User: The target is a multidrug ABC transporter ATPase from Pseudomonadota, possibly just one domain of it: MRRMVQFIALLALAIAPLAHADDAQPCDDGTIAAVARWAGIKGKLVSWDEQGGLIAAAACKAMPNAPGTMIAAIAFDTNHEGPGGDSGSKVQVIALVEAGKVVAADRSVIEEDALTAVGSYRIDTAPYQLSPNVRAFGVVFTSSARGASCPDANAENELTLWIRDGDRLRAVMGTNLDGWTRVEGTACSAGTGDARSESAHMTIAVEKTSSHGLADLSITAHITQTQRKNNEYSDTGKRTARTVLKYDGKSYGIDMFRNFWYPDSAR
The starting binder is a nanobody: EVQLVESGGGLVQPGRSLTLSCAASGFSFDDYRMGWYRQAPGKQRELVAAIFGIFIYYADSVKGRFTISRDNAKNSIYLQMNSLRPEDTALYYCAARNLLTFRRYWGQGTQVTVSS

Predicted starting complex, target first:
């Protein structure tokens, strides 16, 4: 009877998150204006797709259990370059906004190139409770860059965990959430050669153990093994790999191209 | 303090080779994406090659002619440039990018001039 009640409650939760607001993370005009004002950004606060628009990417989401606090991740195109360039820069602001004012933030510059360009943000409000008094929130950055012409590996969807430190936000952990690596064969597939690859999707868990006052984190890579034979791709197996990150008093470490899950032959 | 020091630039004839070197100090080499950029007169700076772990990138204009490599023991990266063309004439920069902050650290640059 307890399992049936828990199962029904879990099914109801699974159905309930179909709301479009959870999938889309729009920022209202007031939040964008507050963040721009804080960052010293002047100009047309509309999408950069519009002539003279400064907003290259934006995502907003209410902090759980604090609906008056809005998490914002915004990239401003303050140094727009002409067509055909692989270079440029954008201003990134990660902010907490309350009552139309930025109460804590981080401002940085994203220098763009063939490997990194602003694409989109997604705010991750999973319960990253690092201590009774410290809850982190996540920001996932997805690049729109063209990338490598013939890669043997890839990593994407960069998660950063942020905590508040007074009027500033501090990044304490970073990881790619997705990746793949060639295990055997060639990255360039112009020929008919056989190949083996592995791809990973990563999940983050808060552990019961602690280091320097904050909970340990684990990353679990959920790996799919794939082969190409006779120009046909098939999944050939699954595995997992796990690593534990420990807070050292400053951070858990930042690595947006993690290889702990790679098979030995790809290392 | 983070420092990047390039060397190996010079004047060469078309079809010849050069090796650029970049020695890094003040940070752990493994925690950064390392790369070579170039800026030709009147053009925007472009990423030429990058290395991080087993990941290697080359711009299409140099693929097959240039090779990036890394020596972790010497905290150095290299750019082997073969079959040089006049279009490769540029100021070449070594760069290290912090993955957390997106901050990029630059060397002073080394000039490569390809002319007959």
């Amino acid at each position: 009877m307890r399992r049936m009640v828990q199962f029904i409650a879990l099914l109801a939760l699974a159905i309930a998150p179909l709301a479009h607001a959870d999938d889309a993370q729009p920022c209202d005009d007031g939040t964008i204006a507050a963040v721009a004002r804080w960052a010293g950004i002047k100009g047309k606060l509309v999408s950069w797709d519009e002539q003279g628009g400064l907003i290259a990417a934006a995502a907003c989401k209410a902090m759980p259990n604090a609906p008056g606090t809005m998490i914002a991740a915004i990239a401003f195109d303050t140094n727009h370059e002409g067509p055909g360039g692989d270079s440029g820069s954008k201003v990134q602001v990660i902010a907490l906004v309350e009552a139309g004012k930025v109460v804590a933030a981080d401002r940085s510059v994203i220098e763009e190139d063939a490997l990194t360009a602003v694409g989109s943000y997604r705010i991750d409000t999973a319960p990253y409770q690092l201590s009774p008094n410290v809850r982190a929130f996540g920001v996932v950055f997805t690049s729109s860059a063209r990338g490598a012409s013939c890669p043997d590996a890839n990593a994407e969807n960069e998660l950063t965990l942020w905590i508040r430190d007074g009027d500033r936000l501090r990044a304490v952990m970073g990881t790619n959430l997705d990746g793949w690596t060639r295990v055997e064969g060639t990255a360039c597939s112009a020929g008919t050669g056989d190949a083996r690859s592995e791809s990973a999707h990563m999940t983050i868990a808060v552990e019961k153990t602690s280091s320097h006052g904050l909970a340990d984190l684990s990353i679990t890579a959920h790996i799919t093994q794939t082969q190409r034979k006779n120009n046909e791709y098939s999944d050939t197996g699954k595995r997992t790999a796990r690593t534990v990150l420990k807070y050292d008093g400053k951070s858990y470490g930042i690595d947006m191209f993690r290889n702990f899950w790679y098979p030995d032959s790809a290392r | 303090e983070v420092q990047l020091v390039e060397s190996g630039g010079g004047l060469v004839q078309p079809g010849r080779s050069l090796t650029l070197s970049c020695a890094a100090s003040g940070f752990s080499f493994d925690d950064y994406r390392m790369g070579w950029y170039r800026q030709a007169p009147g053009k925007q700076r472009e990423l030429v090659a990058a290395i991080f772990g087993i990941f290697i990138y080359y711009a299409d204009s140099v693929k097959g002619r240039f090779t990036i490599s890394r020596d972790n023991a010497k905290n150095s990266i290299y750019l082997q440039m073969n079959s040089l063309r006049p279009e490769d004439t540029a100021l070449y920069y070594c760069a290290a990018r912090n993955l957390l902050t997106f901050r990029r650290y630059w060397g002073q640059g080394t000039q490569v001039t390809v002319s007959s």
What does the site look like?

Model: It combines target strands, including V109 to E111 and A171 to G174, with loops carrying acidic D113 and hydrophobic L115, I254 and F257. Numbering runs sequentially along each chain, without an antibody scheme. All structures and binding outcomes here are computed predictions, not measurements.

User: Does R33K/R97H/F102S weaken or strengthen the nanobody's grip?

Model: It weakens the predicted grip. CDR1 keeps a positive charge at 33, while CDR3 gives up an arginine and an aromatic ring. Neither this candidate nor the start can be placed reliably on the target, so contacts cannot explain the result.

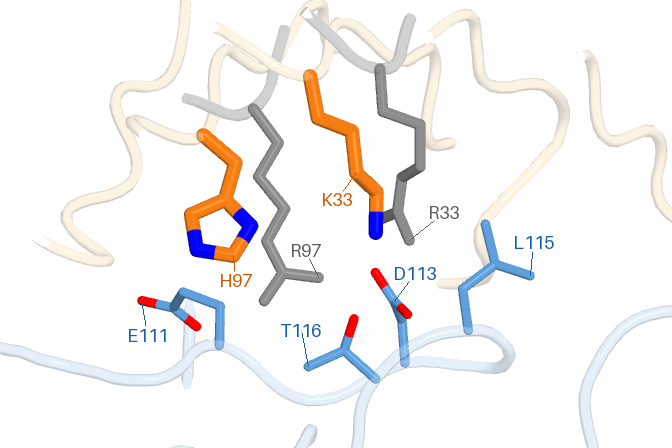
R33K and R97H near target E111, D113, L115 and T116, with old side chains gray, new ones orange and target residues blue. Dashes in these pictures mark polar contacts in a single prediction; only those that persist from model to model count as bonds in the text.

User: Is L100E predicted to bind more strongly?

Model: No, it appears comparable. The CDR3 glutamate rests against target I254, but brings no evident advantage, so the start remains the best design so far.

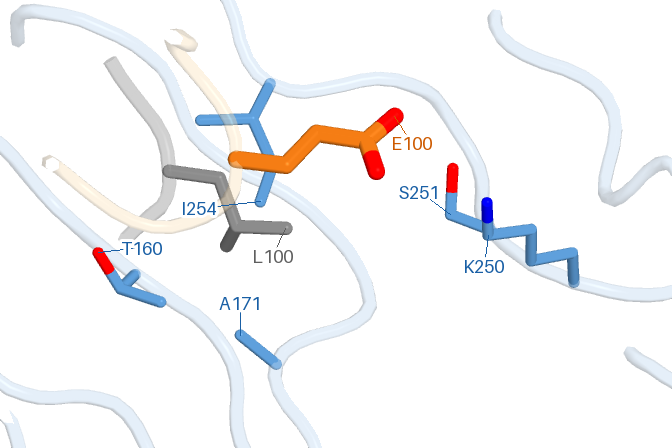
L100E near target T160, A171 and I254.

User: Does R33H/Y57I/L99I hold on as well as the start?

Model: No, it is predicted to hold on less well. CDR1 loses an arginine, CDR2 loses a ring, and a CDR3 side chain changes its branching. No dependable binding arrangement emerges to show which matters.

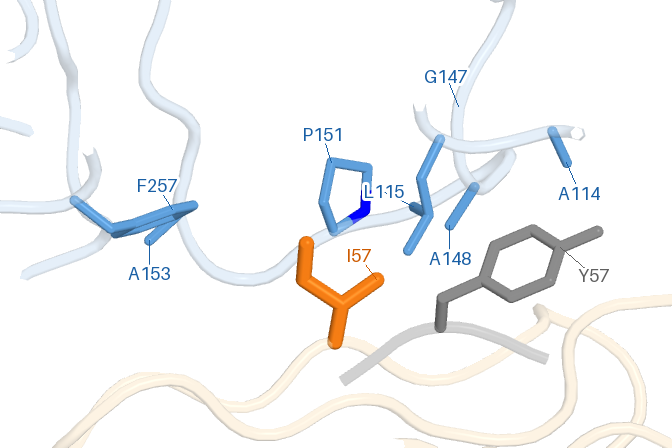
Y57I near target A114, L115 and A148.

User: Which binds more tightly, Y57G or the start?

Model: The start, by prediction. Glycine removes the CDR2 ring and frees the backbone. Either could be costly, but the binder's placement is too uncertain to tell.

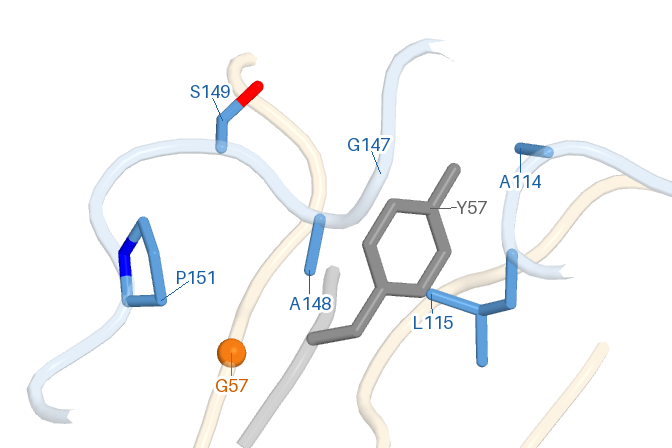
Y57G near target A114, L115 and G147.

User: With F55H/Y57V/L100Y, is binding tightened or loosened?

Model: Loosened, by the look of the prediction. CDR2 becomes more polar at 55 and smaller at 57, while CDR3 gains a ring. The interface remains unresolved, and so does the cause.

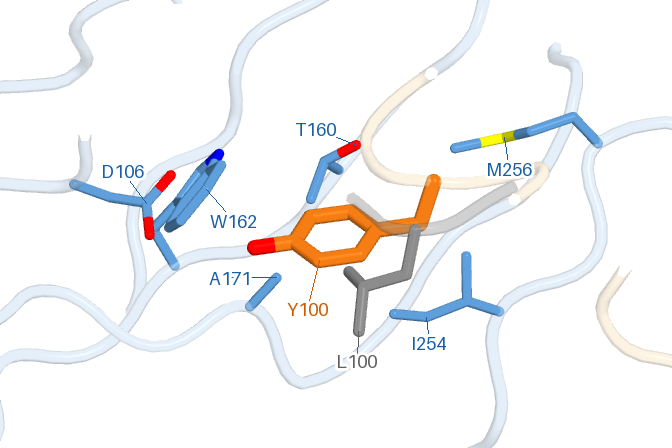
L100Y near target W162, A171 and I254.

User: Would you keep Y57W/N98E/R104K or drop it?

Model: Keep it; predicted binding improves greatly, making this the best design so far. Unlike the start, it takes a defined position on the target. In CDR2, W57 lies against target A114, L115 and A148, a nonpolar patch suited to its broad ring.

In CDR3, K104 forms a salt bridge with target D113, leans on E111 and hydrogen-bonds to that residue's backbone. Binder E98 finds no consistent partner. W57 and K104 are plausible contributors, but no substitution is isolated.

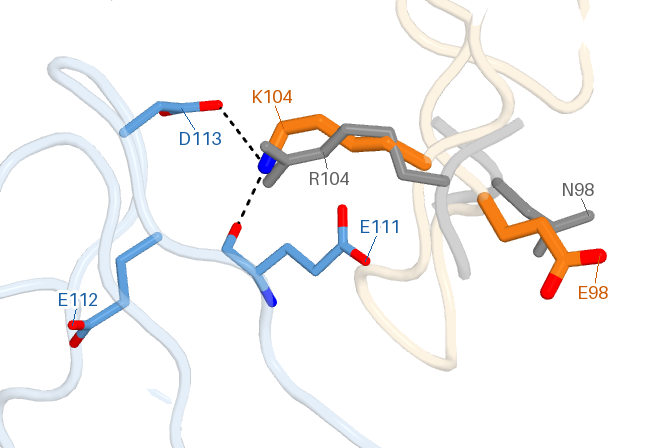
R104K and N98E with target E111, E112 and D113.

User: On that new design, does F52R weaken or strengthen the grip?

Model: It sharply weakens the predicted grip. F52 in CDR2 sits against target L115 and F257, whereas with arginine the binder has no reliable placement. A charge probably fits poorly between those hydrophobic side chains.

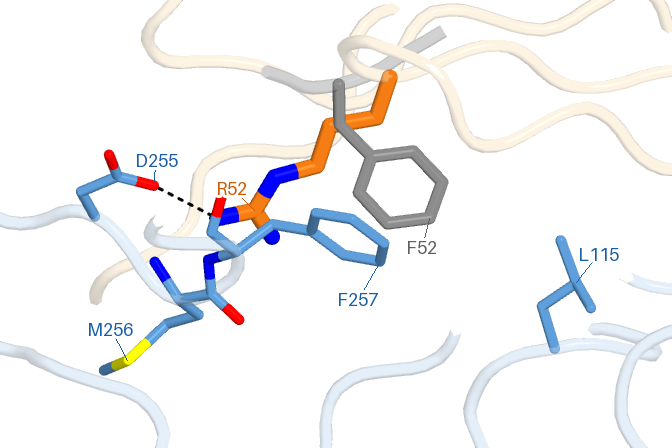
F52R near target L115 and F257.

User: Is F52L/L99Y predicted to bind more strongly than the best design so far?

Model: No, it appears to bind more weakly. Binder L52 still meets target L115 and F257, and Y99 in CDR3 still meets I254. However, binder R97 loses its salt bridge to target E158, suggesting that the altered shapes disturb a neighboring interaction.

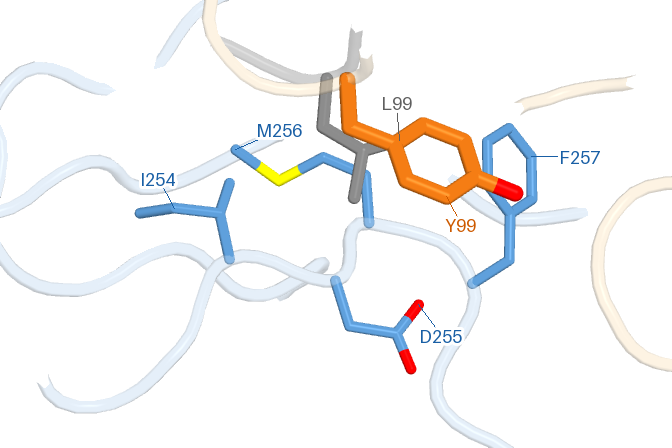
L99Y near target I254, M256 and F257.

User: Does R97W hold on as well as before?

Model: No, its predicted hold is far poorer. R97 in CDR3 hydrogen-bonds to target T116 and pairs with E158. With tryptophan the binding arrangement becomes uncertain, plausibly because a bulky neutral ring cannot replace that flexible, charged link.

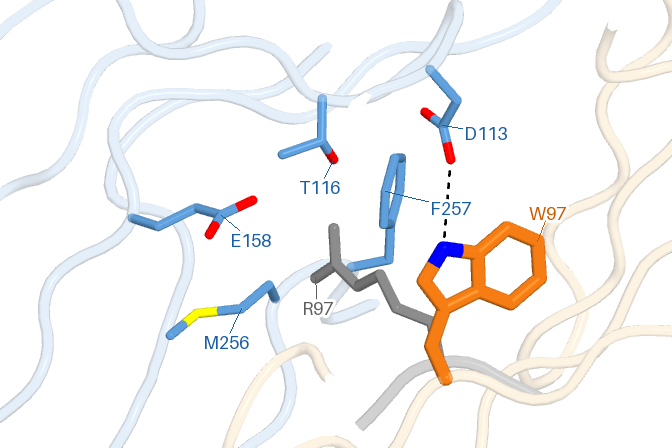
R97W near target T116 and E158.

User: Which binds more tightly, L100M/R103E or the best design so far?

Model: L100M/R103E, by a wide predicted margin, so it carries forward. Binder L100 touches target A171 and I254; M100 keeps both and extends along V172, M173 and G174. Its flexible, unbranched chain may follow that strand better.

Also in CDR3, R103 only grazes target V109, and E103 makes no lasting contact. The contacts point toward methionine, but the charge reversal could contribute too.

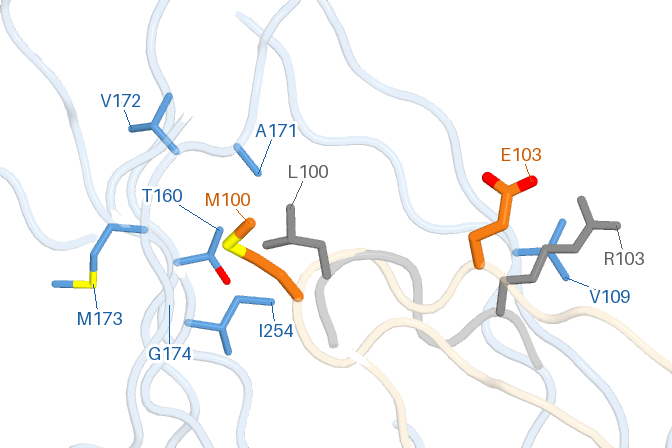
L100M and R103E with target V109, A171 to G174 and I254.

User: With F52Y/L99V added, is binding tightened or loosened?

Model: Much loosened, in the prediction. Binder position 52 loses target L115, and 99 loses F257. An added hydroxyl and a shorter side chain may fit this hydrophobic surface poorly. New contacts elsewhere, including hydrogen bonds from binder K63 and E103 to the target backbone, do not compensate.

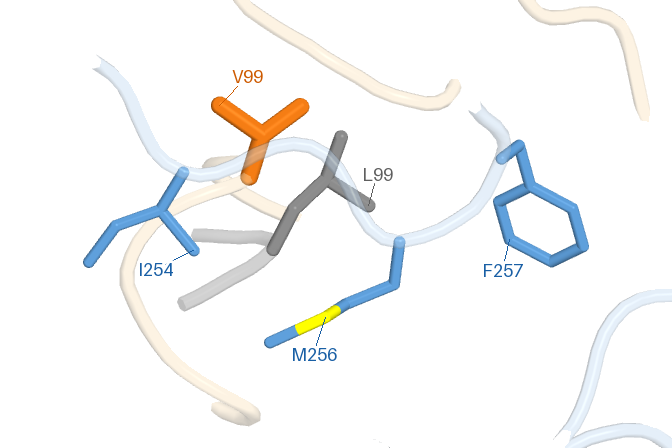
L99V near target I254, M256 and F257.

User: Would you keep R97V/L99R or drop it?

Model: Drop it; predicted binding suffers badly, and the binder's position becomes unclear. Valine cannot reproduce R97's hydrogen bond to target T116, and arginine brings charge to where L99 meets target I254 and F257. Either could be responsible.

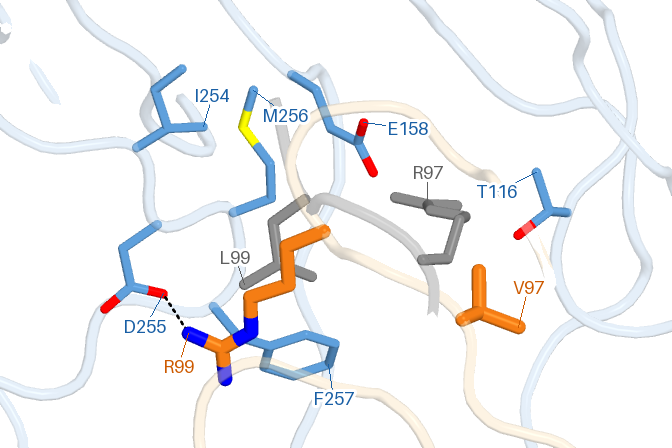
L99R and R97V near target T116, E158, I254 and F257.

User: Does F55W/W57I weaken or strengthen the grip?

Model: It greatly weakens the modelled grip. Binder F55 normally contacts target A153, A155 and F257, while W57 covers A114, L115 and A148. Enlarging one ring and removing the other leaves no trustworthy arrangement, perhaps through crowding, lost coverage or both.

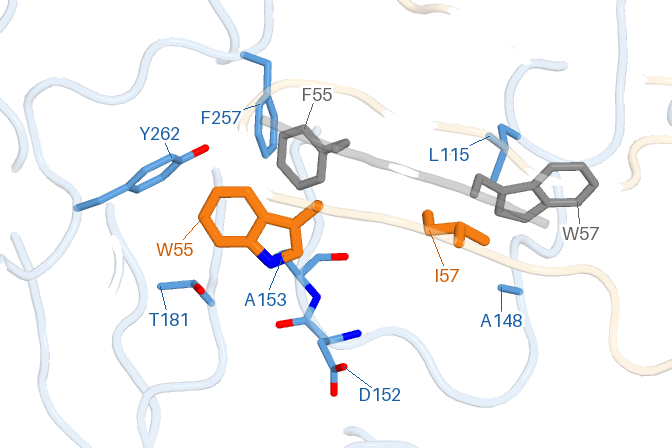
F55W and W57I near target L115, A148, A153 and F257.

User: Is R33L/F52W/L99W predicted to bind more strongly?

Model: No, it appears to bind far more weakly. Binder L33 retains target L115 but loses arginine's salt bridge to D113 and hydrogen bond to T116. W52 keeps the old ring's partners, W99 adds target M256, and binder K63 gains a hydrogen bond to the C150 backbone. The lost polar links may outweigh these gains, though the added bulk could also hurt.

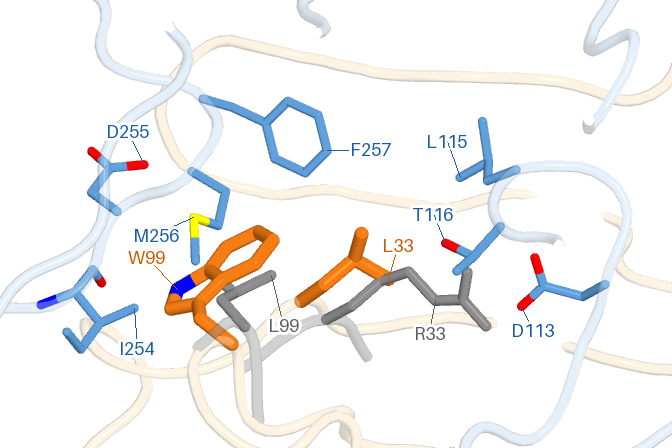
L99W and R33L near target D113, T116, I254 and M256.

User: Does L99G hold on as well as the best design so far?

Model: Yes, and it is predicted to hold even better, so it carries forward. Leucine presses against target I254 and F257, whereas glycine only brushes E158, I254 and M256. Meanwhile, binder E98 settles against I254. Glycine may give CDR3 the room or flexibility to sit better.

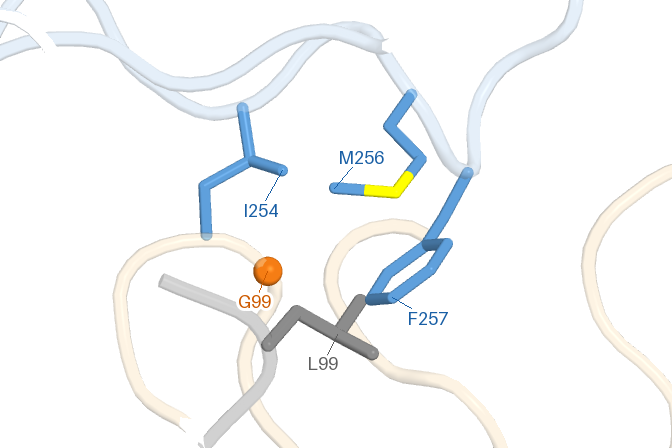
L99G near target I254, M256 and F257.

User: Compare F52W with that glycine design: which binds more tightly?

Model: Neither; the predictions look equivalent, so F52 stays. Both rings contact target L115 and F257. This hints that W52 is not the main problem in R33L/F52W/L99W, although the surrounding sequence differs.

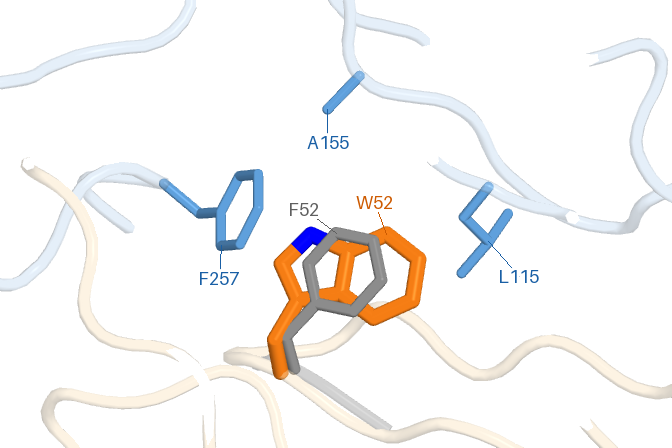
F52W near target L115, A155 and F257.

User: With F55L/M100Y, is binding tightened or loosened?

Model: Greatly loosened, as modelled. Binder L55 keeps target A153 and Y262 but loses N154 and A155. Y100 trades target V172 and M173 for T160 and W162. Binder T101 gains target S108, while E98 leaves I254. Poorer coverage of the original strand patches may explain the decline, but the substitutions cannot be separated.

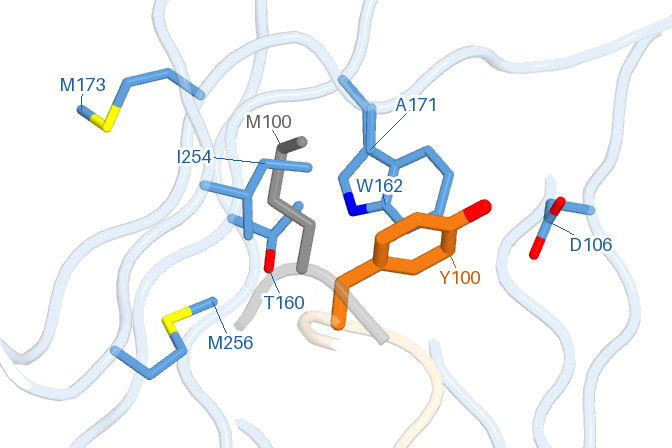
M100Y near target T160, W162, A171 and M173.

User: Which design is best overall?

Model: The one carrying Y57W/N98E/L99G/L100M/R103E/R104K. It has a confidently modelled interface and is predicted to bind far better than the start.
Its sequence is: EVQLVESGGGLVQPGRSLTLSCAASGFSFDDYRMGWYRQAPGKQRELVAAIFGIFIWYADSVKGRFTISRDNAKNSIYLQMNSLRPEDTALYYCAAREGMTFEKYWGQGTQVTVSS

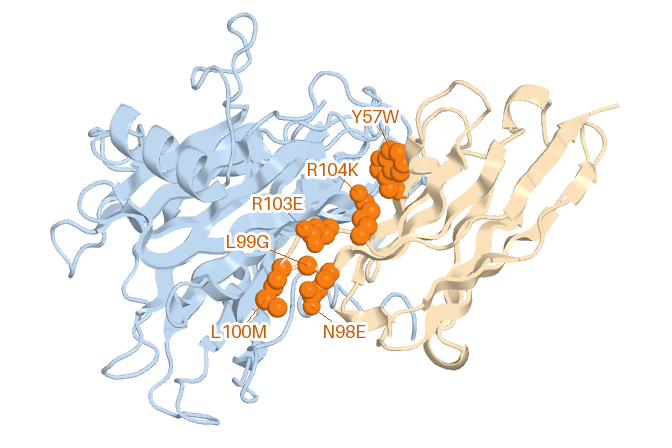
The whole final complex, with the target pale blue, the binder pale orange and side chains that differ from the start as orange spheres.

User: What does this target want from a binder?

Model: The predictions favor an aromatic CDR2: phenylalanine or tryptophan at 52 against target L115 and F257, phenylalanine at 55 against A153 to A155 and Y262, and tryptophan at 57 over A114, L115 and A148. In CDR3, they favor glycine at 99, flexible methionine at 100 along target A171 to M173, and F102 against I110, T116 and F141.

They also favor polar links beside that packing. Binder R33 hydrogen-bonds to target T116, R97 pairs with E158, and K104 pairs with D113. Binder residues 102 to 104 hydrogen-bond along the target's V109 to E111 strand, supported by framework Y37 at target D113 and W106 at E111.

The clearest things to avoid are arginine at 52 and tryptophan in place of R97. Candidates that replace R33, F55, W57 or M100, or enlarge 99, also have weaker predicted binding, but those warnings rest on combined substitutions and are less certain.